# Side-chain replacements in a minibinder against Cro

The target was the DNA-binding transcriptional regulator Cro, from Burkholderiales.

Target sequence: MKKTDATRLLGGTTAAAAQAMGITPQAYYQWPEDLPPRLQDRVVAAIARKLLPGALLGDPLPTNKEAA

Starting binder sequence: SLRRRRAREIQRRYAELGDRVLANAGIPRETRRRGRREFRRRAQRIMRENPGRSVREVRRKFRRAIRRIVVKSLEASDMPPEVKAALRLILAQ

Computed backbone of the complex, before any changes:
Amino acid sequence: MKKTDATRLLGGTTAAAAQAMGITPQAYYQWPEDLPPRLQDRVVAAIARKLLPGALLGDPLPTNKEAA
Amino acid sequence: SLRRRRAREIQRRYAELGDRVLANAGIPRETRRRGRREFRRRAQRIMRENPGRSVREVRRKFRRAIRRIVVKSLEASDMPPEVKAALRLILAQ
């Protein structure tokens, strides 16, 4: 997986991608373009978390209309 | 009826949720509209086939239906294969 693709999917900027990964932009900038396996796995997990809201995964929607 | 009104609200919320996921993934609006129509048809079928079911069970069925539509759309997208594989695993649970 390329760092360019990761950056696009994590928010489109180095700042947004670093925030999604919980690191500084300076640390993210130093990452290689070909992500090593450990970083790739972390990035893929972060992308999935960003794309998939908890309500789609089983978290409840509010039940604001059940007071009948 | 009150149950039907609650089910329609839950249906709307899942449709909006699925559309947001696909929009964030870069799925074109025409594809998202087709997915919303398919979900509406599925949701109407769920309600017809489960007239005595609790709101919780109907919600679970709506969630499963929108997840399948989301997976189908993401599989057809240009996302990296590693991301598609992770999404498949998460959404199959």

All structures and outcomes described here were computed, and none was measured in an experiment.

## 1. Mutant V55->E/L87->W

Binder V55, in helix 3, had no stable contact with Cro, while L87, in helix 4, rested against Cro's A48 and L52. The mutant greatly underperformed the starting design in silico and was dropped. It could not be placed reliably on the target. Tryptophan may have been too bulky for the leucine's site, although the new charge at 55 could also have contributed.

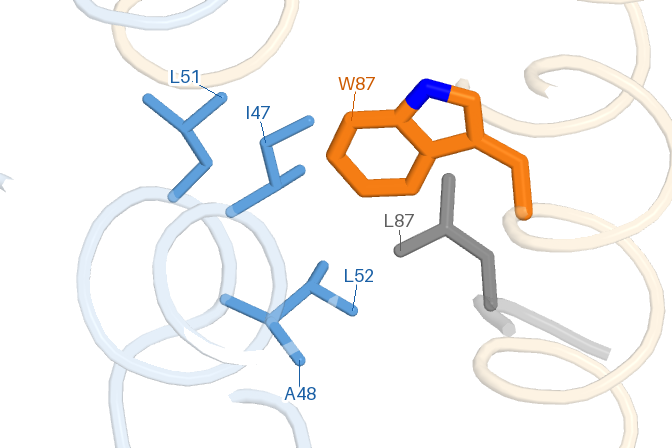
L87->W beside Cro's I47, A48, L51 and L52, with the old side chain gray, the new one orange and target residues blue. These views use one predicted model apiece and draw its polar contacts as dashes; the text goes by what most predictions agree on, which may be fewer bonds.

## 2. Mutant V21->F/R63->F/L87->I

V21, in binder helix 1, touched Cro's P53; R63, in helix 3, touched its L56 and G58; and L87 met its A48 and L52. Predicted affinity decreased sharply, leaving the start as the incumbent. No dependable binding mode emerged. All three replacements were hydrophobic, suggesting that nonpolar character could not substitute for fit.

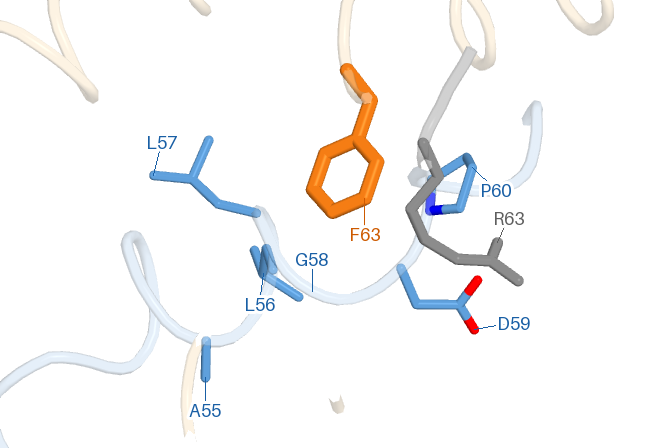
R63->F near Cro's L56, L57 and G58.

## 3. Mutant Y14->S/R67->H/P80->G

Binder Y14 lay against Cro's L61, R67 against its L56, and the loop residue P80 against its L9. This mutant came out far behind in the prediction, and its position on Cro was uncertain. Each replacement shortened a contacting side chain, and glycine probably loosened the loop as well.

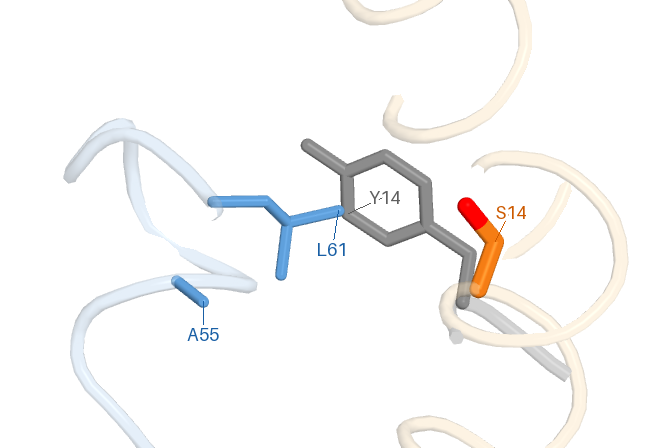
Y14->S, laid onto the earlier design's pose, with Cro's A55 and L61.

## 4. Mutant R13->Q/E82->P

Binder R13 contacted Cro's L61 and hydrogen-bonded to its P62 backbone. E82, early in helix 4, only grazed Cro's M1, Q40 and V44. The mutant outperformed the start in silico and became the incumbent.

Q13 kept the L61 contact without the hydrogen bond, and P82 settled against Cro's Q40. Binder A25, M79 and P80 gained contacts with Cro's L51, L9 and D5, respectively. Proline suits a helix's first turn and may have steadied the adjoining loop, but neither replacement was tested alone.

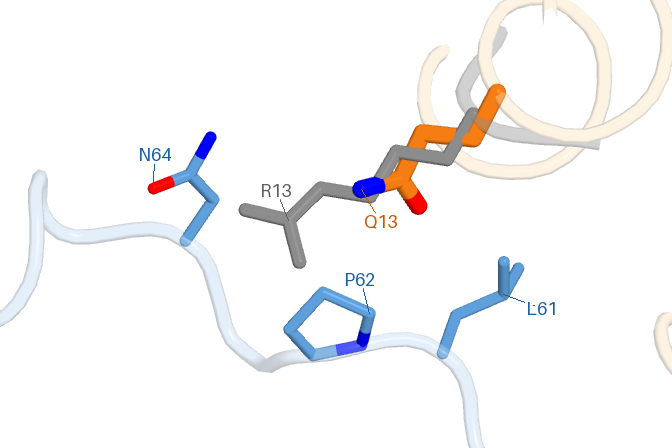
R13->Q beside Cro's L61, P62 and N64.

## 5. Mutant A25->F/A86->I

A25, in binder helix 1, touched Cro's L51, and A86, in helix 4, brushed its V44. Predicted affinity was essentially unchanged, so the incumbent stayed. F25 reached both I47 and L51 of Cro, and I86 engaged V44. However, binder V83 lost Cro's I47 and L87 lost its A48, so the added bulk apparently traded old contacts for new ones.

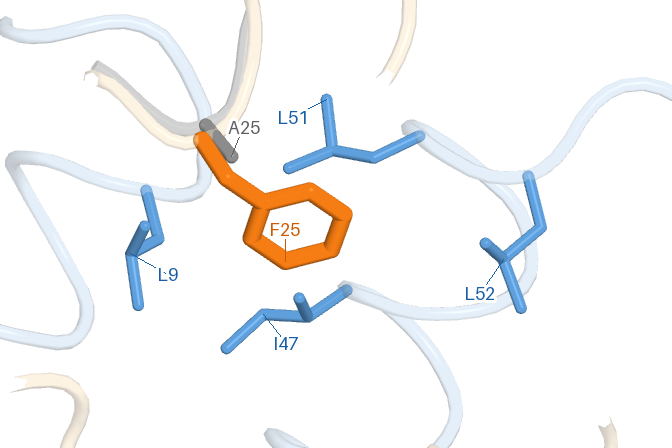
A25->F among Cro's L9, I47, L51 and L52.

## 6. Mutant N24->K

N24, in binder helix 1, made only glancing contact with Cro's L51. The replacement came out ahead in the prediction and was carried forward. K24 merely skimmed Cro's K50 and L51, and binder L17 lost its contact with Cro's L56, so the contacts did not explain the gain. Lysine favors helices more than asparagine does and may have stabilized helix 1.

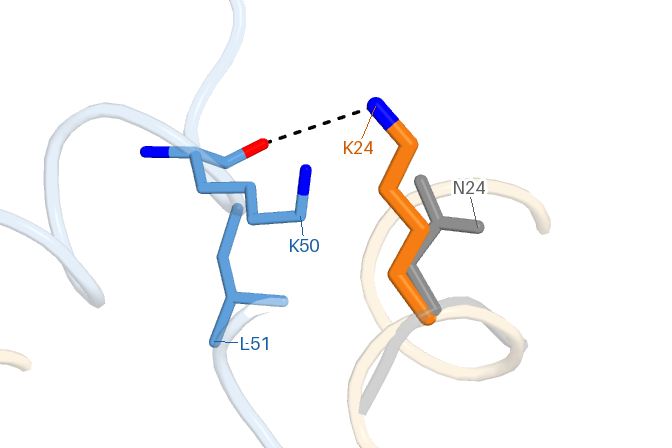
N24->K beside Cro's K50 and L51.

## 7. Mutant A25->Y/I90->L

Binder A25 sat against Cro's L51, and I90, in helix 4, against its L52. By the model, the mutant was much less likely to bind, and it was set aside.

Y25 contacted Cro's L9 and L51, while L90 retained L52. Binder L17, V71 and L74 gained contacts, but I10, V83 and L87 lost Cro's L61, M1 and A48, respectively. Since phenylalanine at 25 had been tolerated alongside A86->I, the tyrosine hydroxyl or the altered branching at 90 was a likelier cause than ring size alone.

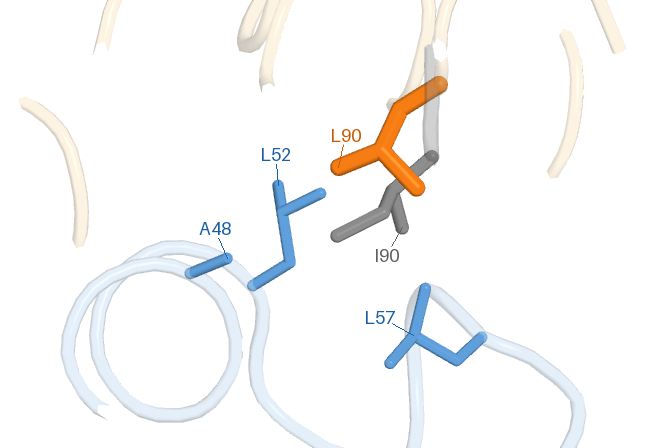
I90->L near Cro's A48, L52 and L57.

## 8. Mutant K24->R/F62->L/P82->D

Binder K24 lightly touched Cro's K50 and L51, F62 in helix 3 had no lasting target contact, and P82 met Cro's Q40. Together, the replacements were expected to hurt considerably and were not kept.

R24 hydrogen-bonded to Cro's K50 backbone, L62 stayed off the target, and D82 contacted Cro's V44. Binder V83 lost Cro's M1. Losing proline's rigidity, placing a charge against valine or weakening the binder's core at 62 could each have outweighed the new bond.

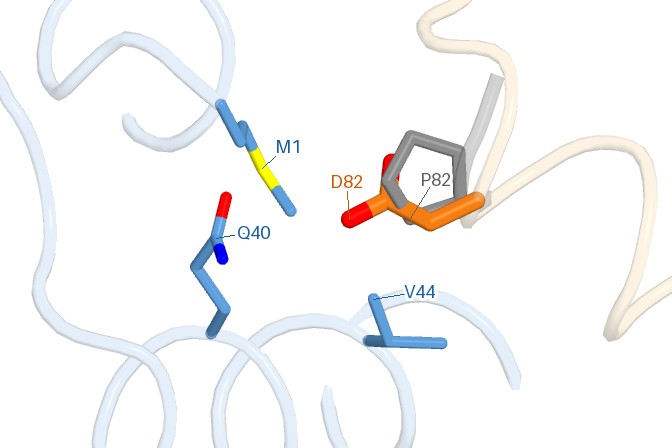
P82->D with Cro's M1, Q40 and V44.

## 9. Mutant R63->M/I66->Q/L91->V

Binder R63 lay along Cro's L56 and G58, I66 grazed its L56, and L91, near the end of helix 4, contacted its L52 and L56. The mutant fell far behind the incumbent in the prediction.

M63 and Q66 both touched Cro's L56, but M63 missed G58 and V91 scarcely reached L52. Binder Y14 gained a hydrogen bond to Cro's A55 backbone and joined L17 on L56, while P82 and V83 lost Cro's Q40 and M1. Shortening residue 91 and making residue 66 polar plausibly weakened the hydrophobic interface.

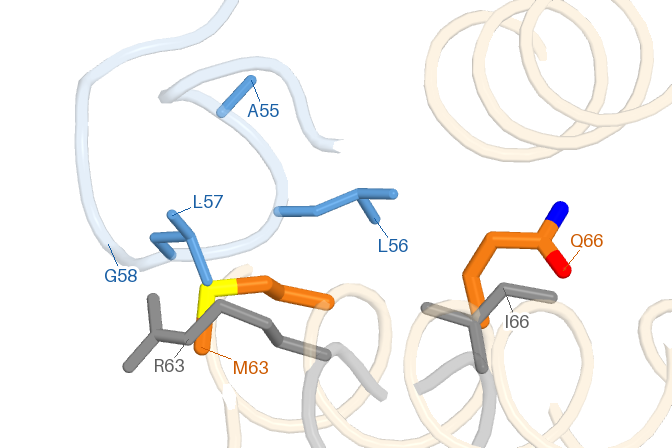
R63->M and I66->Q near Cro's A55, L56, L57 and G58.

## 10. Mutant R63->N/P80->L/L87->K

Binder R63 contacted Cro's L56 and G58, P80 its M1, D5 and L9, and L87 its A48 and L52. A large decrease in predicted affinity left the incumbent in place. The model found no convincing arrangement for the complex. A lysine charge in a nonpolar site was a plausible cause, though two other anchors changed with it.

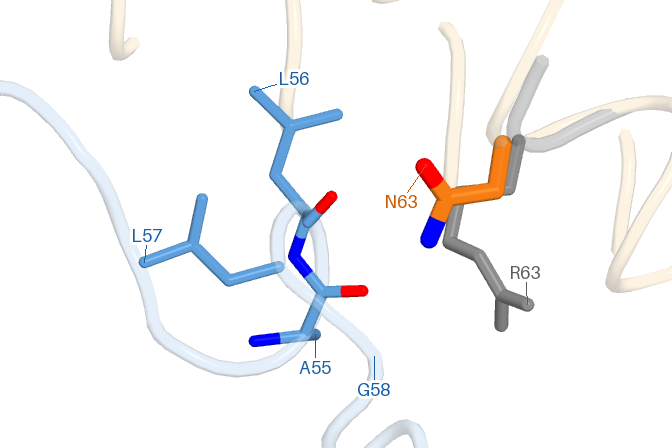
R63->N, laid onto the earlier design's pose, near Cro's L56 and G58.

## 11. Mutant L17->K/R63->S/L87->F

L17, in binder helix 1, covered Cro's P53 and A55, R63 met its L56 and G58, and L87 met its A48 and L52. The mutant underperformed heavily in silico and was discarded.

F87 contacted Cro's A48, L51 and L52, but the binder shifted. K17 only brushed Cro's A55 and L56, S63 barely reached its L57, and binder I10, Q13 and Y14 all lost its L61. The charge at 17 or the ring at 87 may have pushed helix 1 out of place.

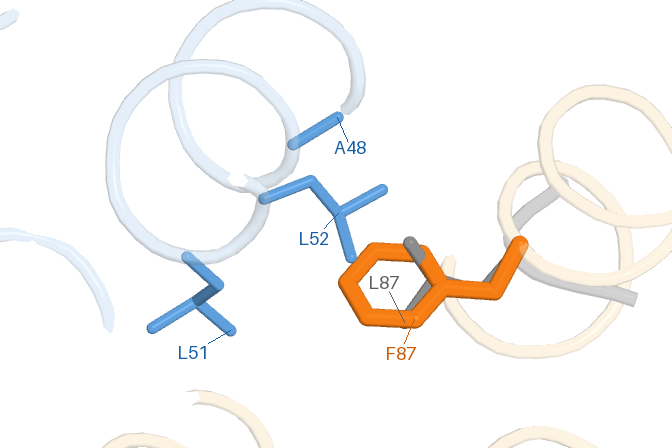
L87->F beside Cro's A48, L51 and L52.

## 12. Mutant I69->V

I69, in binder helix 3, made no persistent contact with Cro. The mutant finished level with the incumbent in the prediction and was not adopted. V69 also stayed clear of the target, so removing one carbon here apparently mattered little.

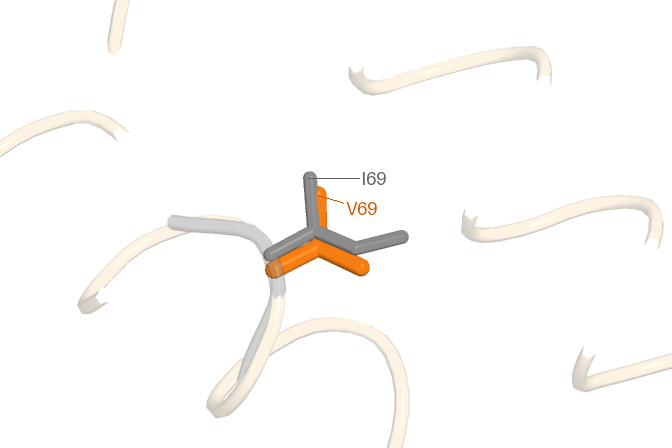
I69->V, with no target residue close enough to be drawn.

## 13. Mutant R40->E/A86->R/A92->S

Binder R40, in helix 2, and A92, in helix 4, had no regular target contacts, while A86 grazed Cro's V44. Predicted affinity increased, and this mutant became the incumbent.

R86 lay against Cro's V44, whereas E40 and S92 remained off the interface. Arginine's long stem can cover a valine while its charge stays exposed. Yet isoleucine had also reached V44 without a net gain, and the other replacements may have contributed, for example by easing repulsion in this arginine-rich binder.

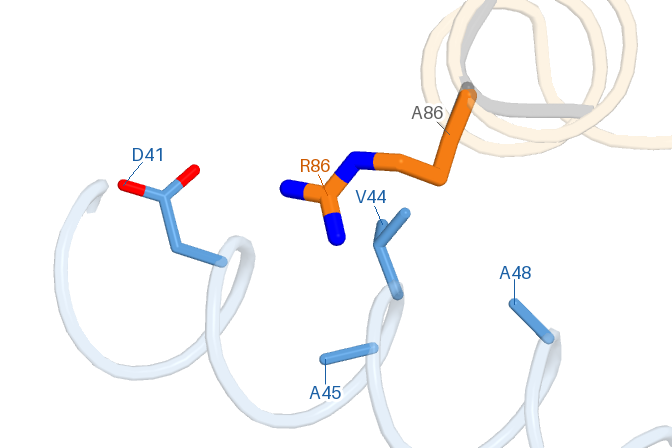
A86->R near Cro's D41, V44, A45 and A48.

## 14. Mutant M79->L/L89->S

The binder's loop residue M79 touched Cro's L9, and L89, in helix 4, lacked a stable target contact. The pair was expected neither to help nor to hurt, and the incumbent stood. L79 preserved the contact, as might be expected of a similar nonpolar residue, and S89 made none. Binder Y14 gained Cro's L56, while L17 and A25 lost its A55 and L51.

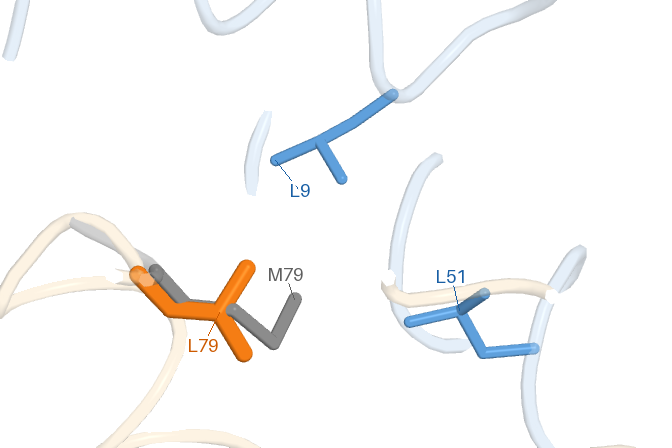
M79->L beside Cro's L9 and L51.

## 15. Mutant R20->E/M79->L

R20, in binder helix 1, did not consistently touch Cro, while M79 contacted its L9. By the model, the mutant was about as likely to bind as the incumbent, which was retained. L79 again met Cro's L9, and binder L17 again lost its A55. E20 stayed off the target, which probably explained the tolerance of a reversed charge.

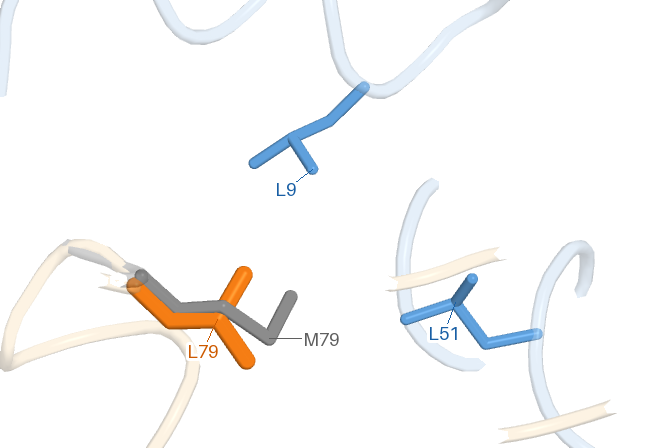
M79->L with Cro's L9 and L51.

## 16. Mutant V70->L/S73->V/L89->S

Neither V70 and S73, in binder helix 3, nor L89 had a steady contact with Cro. The mutant performed on a par with the incumbent in silico and did not replace it. Of the new residues, only L70 approached the target, grazing L56. Binder Y14 gained Cro's L56 and R63 lost its G58, apparently a minor rearrangement.

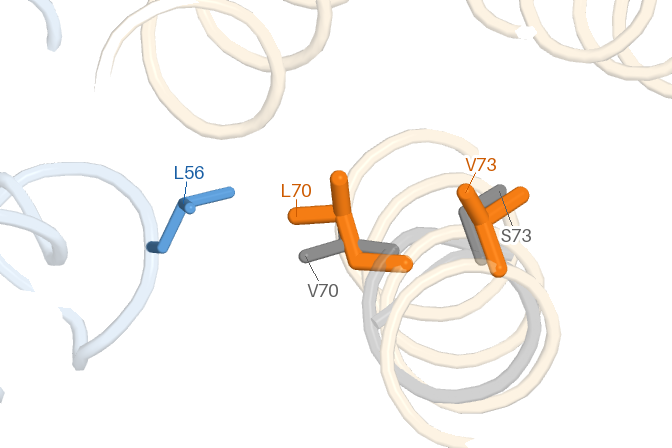
V70->L and S73->V with Cro's L56.

## What the predictions favored

The best design was mutant 13, carrying R13->Q/N24->K/R40->E/E82->P/A86->R/A92->S. It far outperformed the start in silico, with a confidently modelled interface.

Final binder sequence: SLRRRRAREIQRQYAELGDRVLAKAGIPRETRRRGRREFERRAQRIMRENPGRSVREVRRKFRRAIRRIVVKSLEASDMPPPVKARLRLILSQ

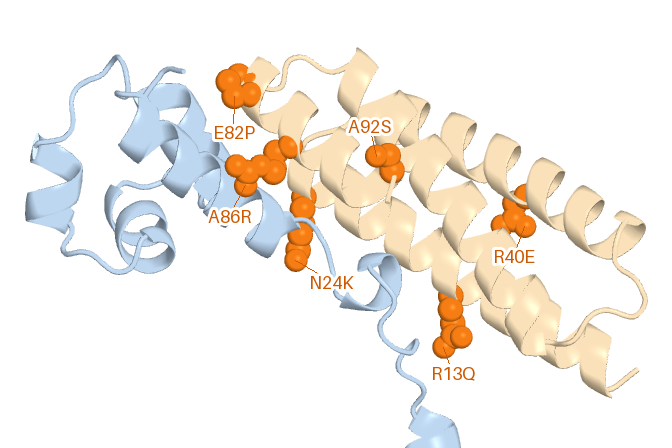
The final complex, with Cro pale blue, the binder pale orange and side chains that differ from the start as orange spheres.

The predictions favored a largely nonpolar interface. In binder helix 1, I10, Q13 and Y14 gathered around Cro's L61, with Q13 hydrogen-bonded to its P62 backbone in the final model. Compact hydrophobic L17, V21 and A25 covered Cro's L51, P53, A55 and L56. In helix 3, long arginines at 63 and 67 met Cro's G58 and L56, with R67 bonding to the L56 backbone.

The binder's loop suited methionine or leucine at 79 and proline at 80, both against Cro's L9. In helix 4, P82 met Cro's Q40, the long R86 covered its V44, and aliphatic V83, L87, I90 and L91 together engaged its M1, I47, A48 and L52. Lysine was preferred over asparagine at binder position 24, while 20, 69, 70, 73 and 89 tolerated the replacements tried.

Every mutant that replaced binder R63 or L87 fared far worse, although neither was changed alone. With that caveat, the predictions argued against replacing those residues or the prolines at 80 and 82, shortening contacting side chains such as Y14 and L91, and putting charges at 17 or 87.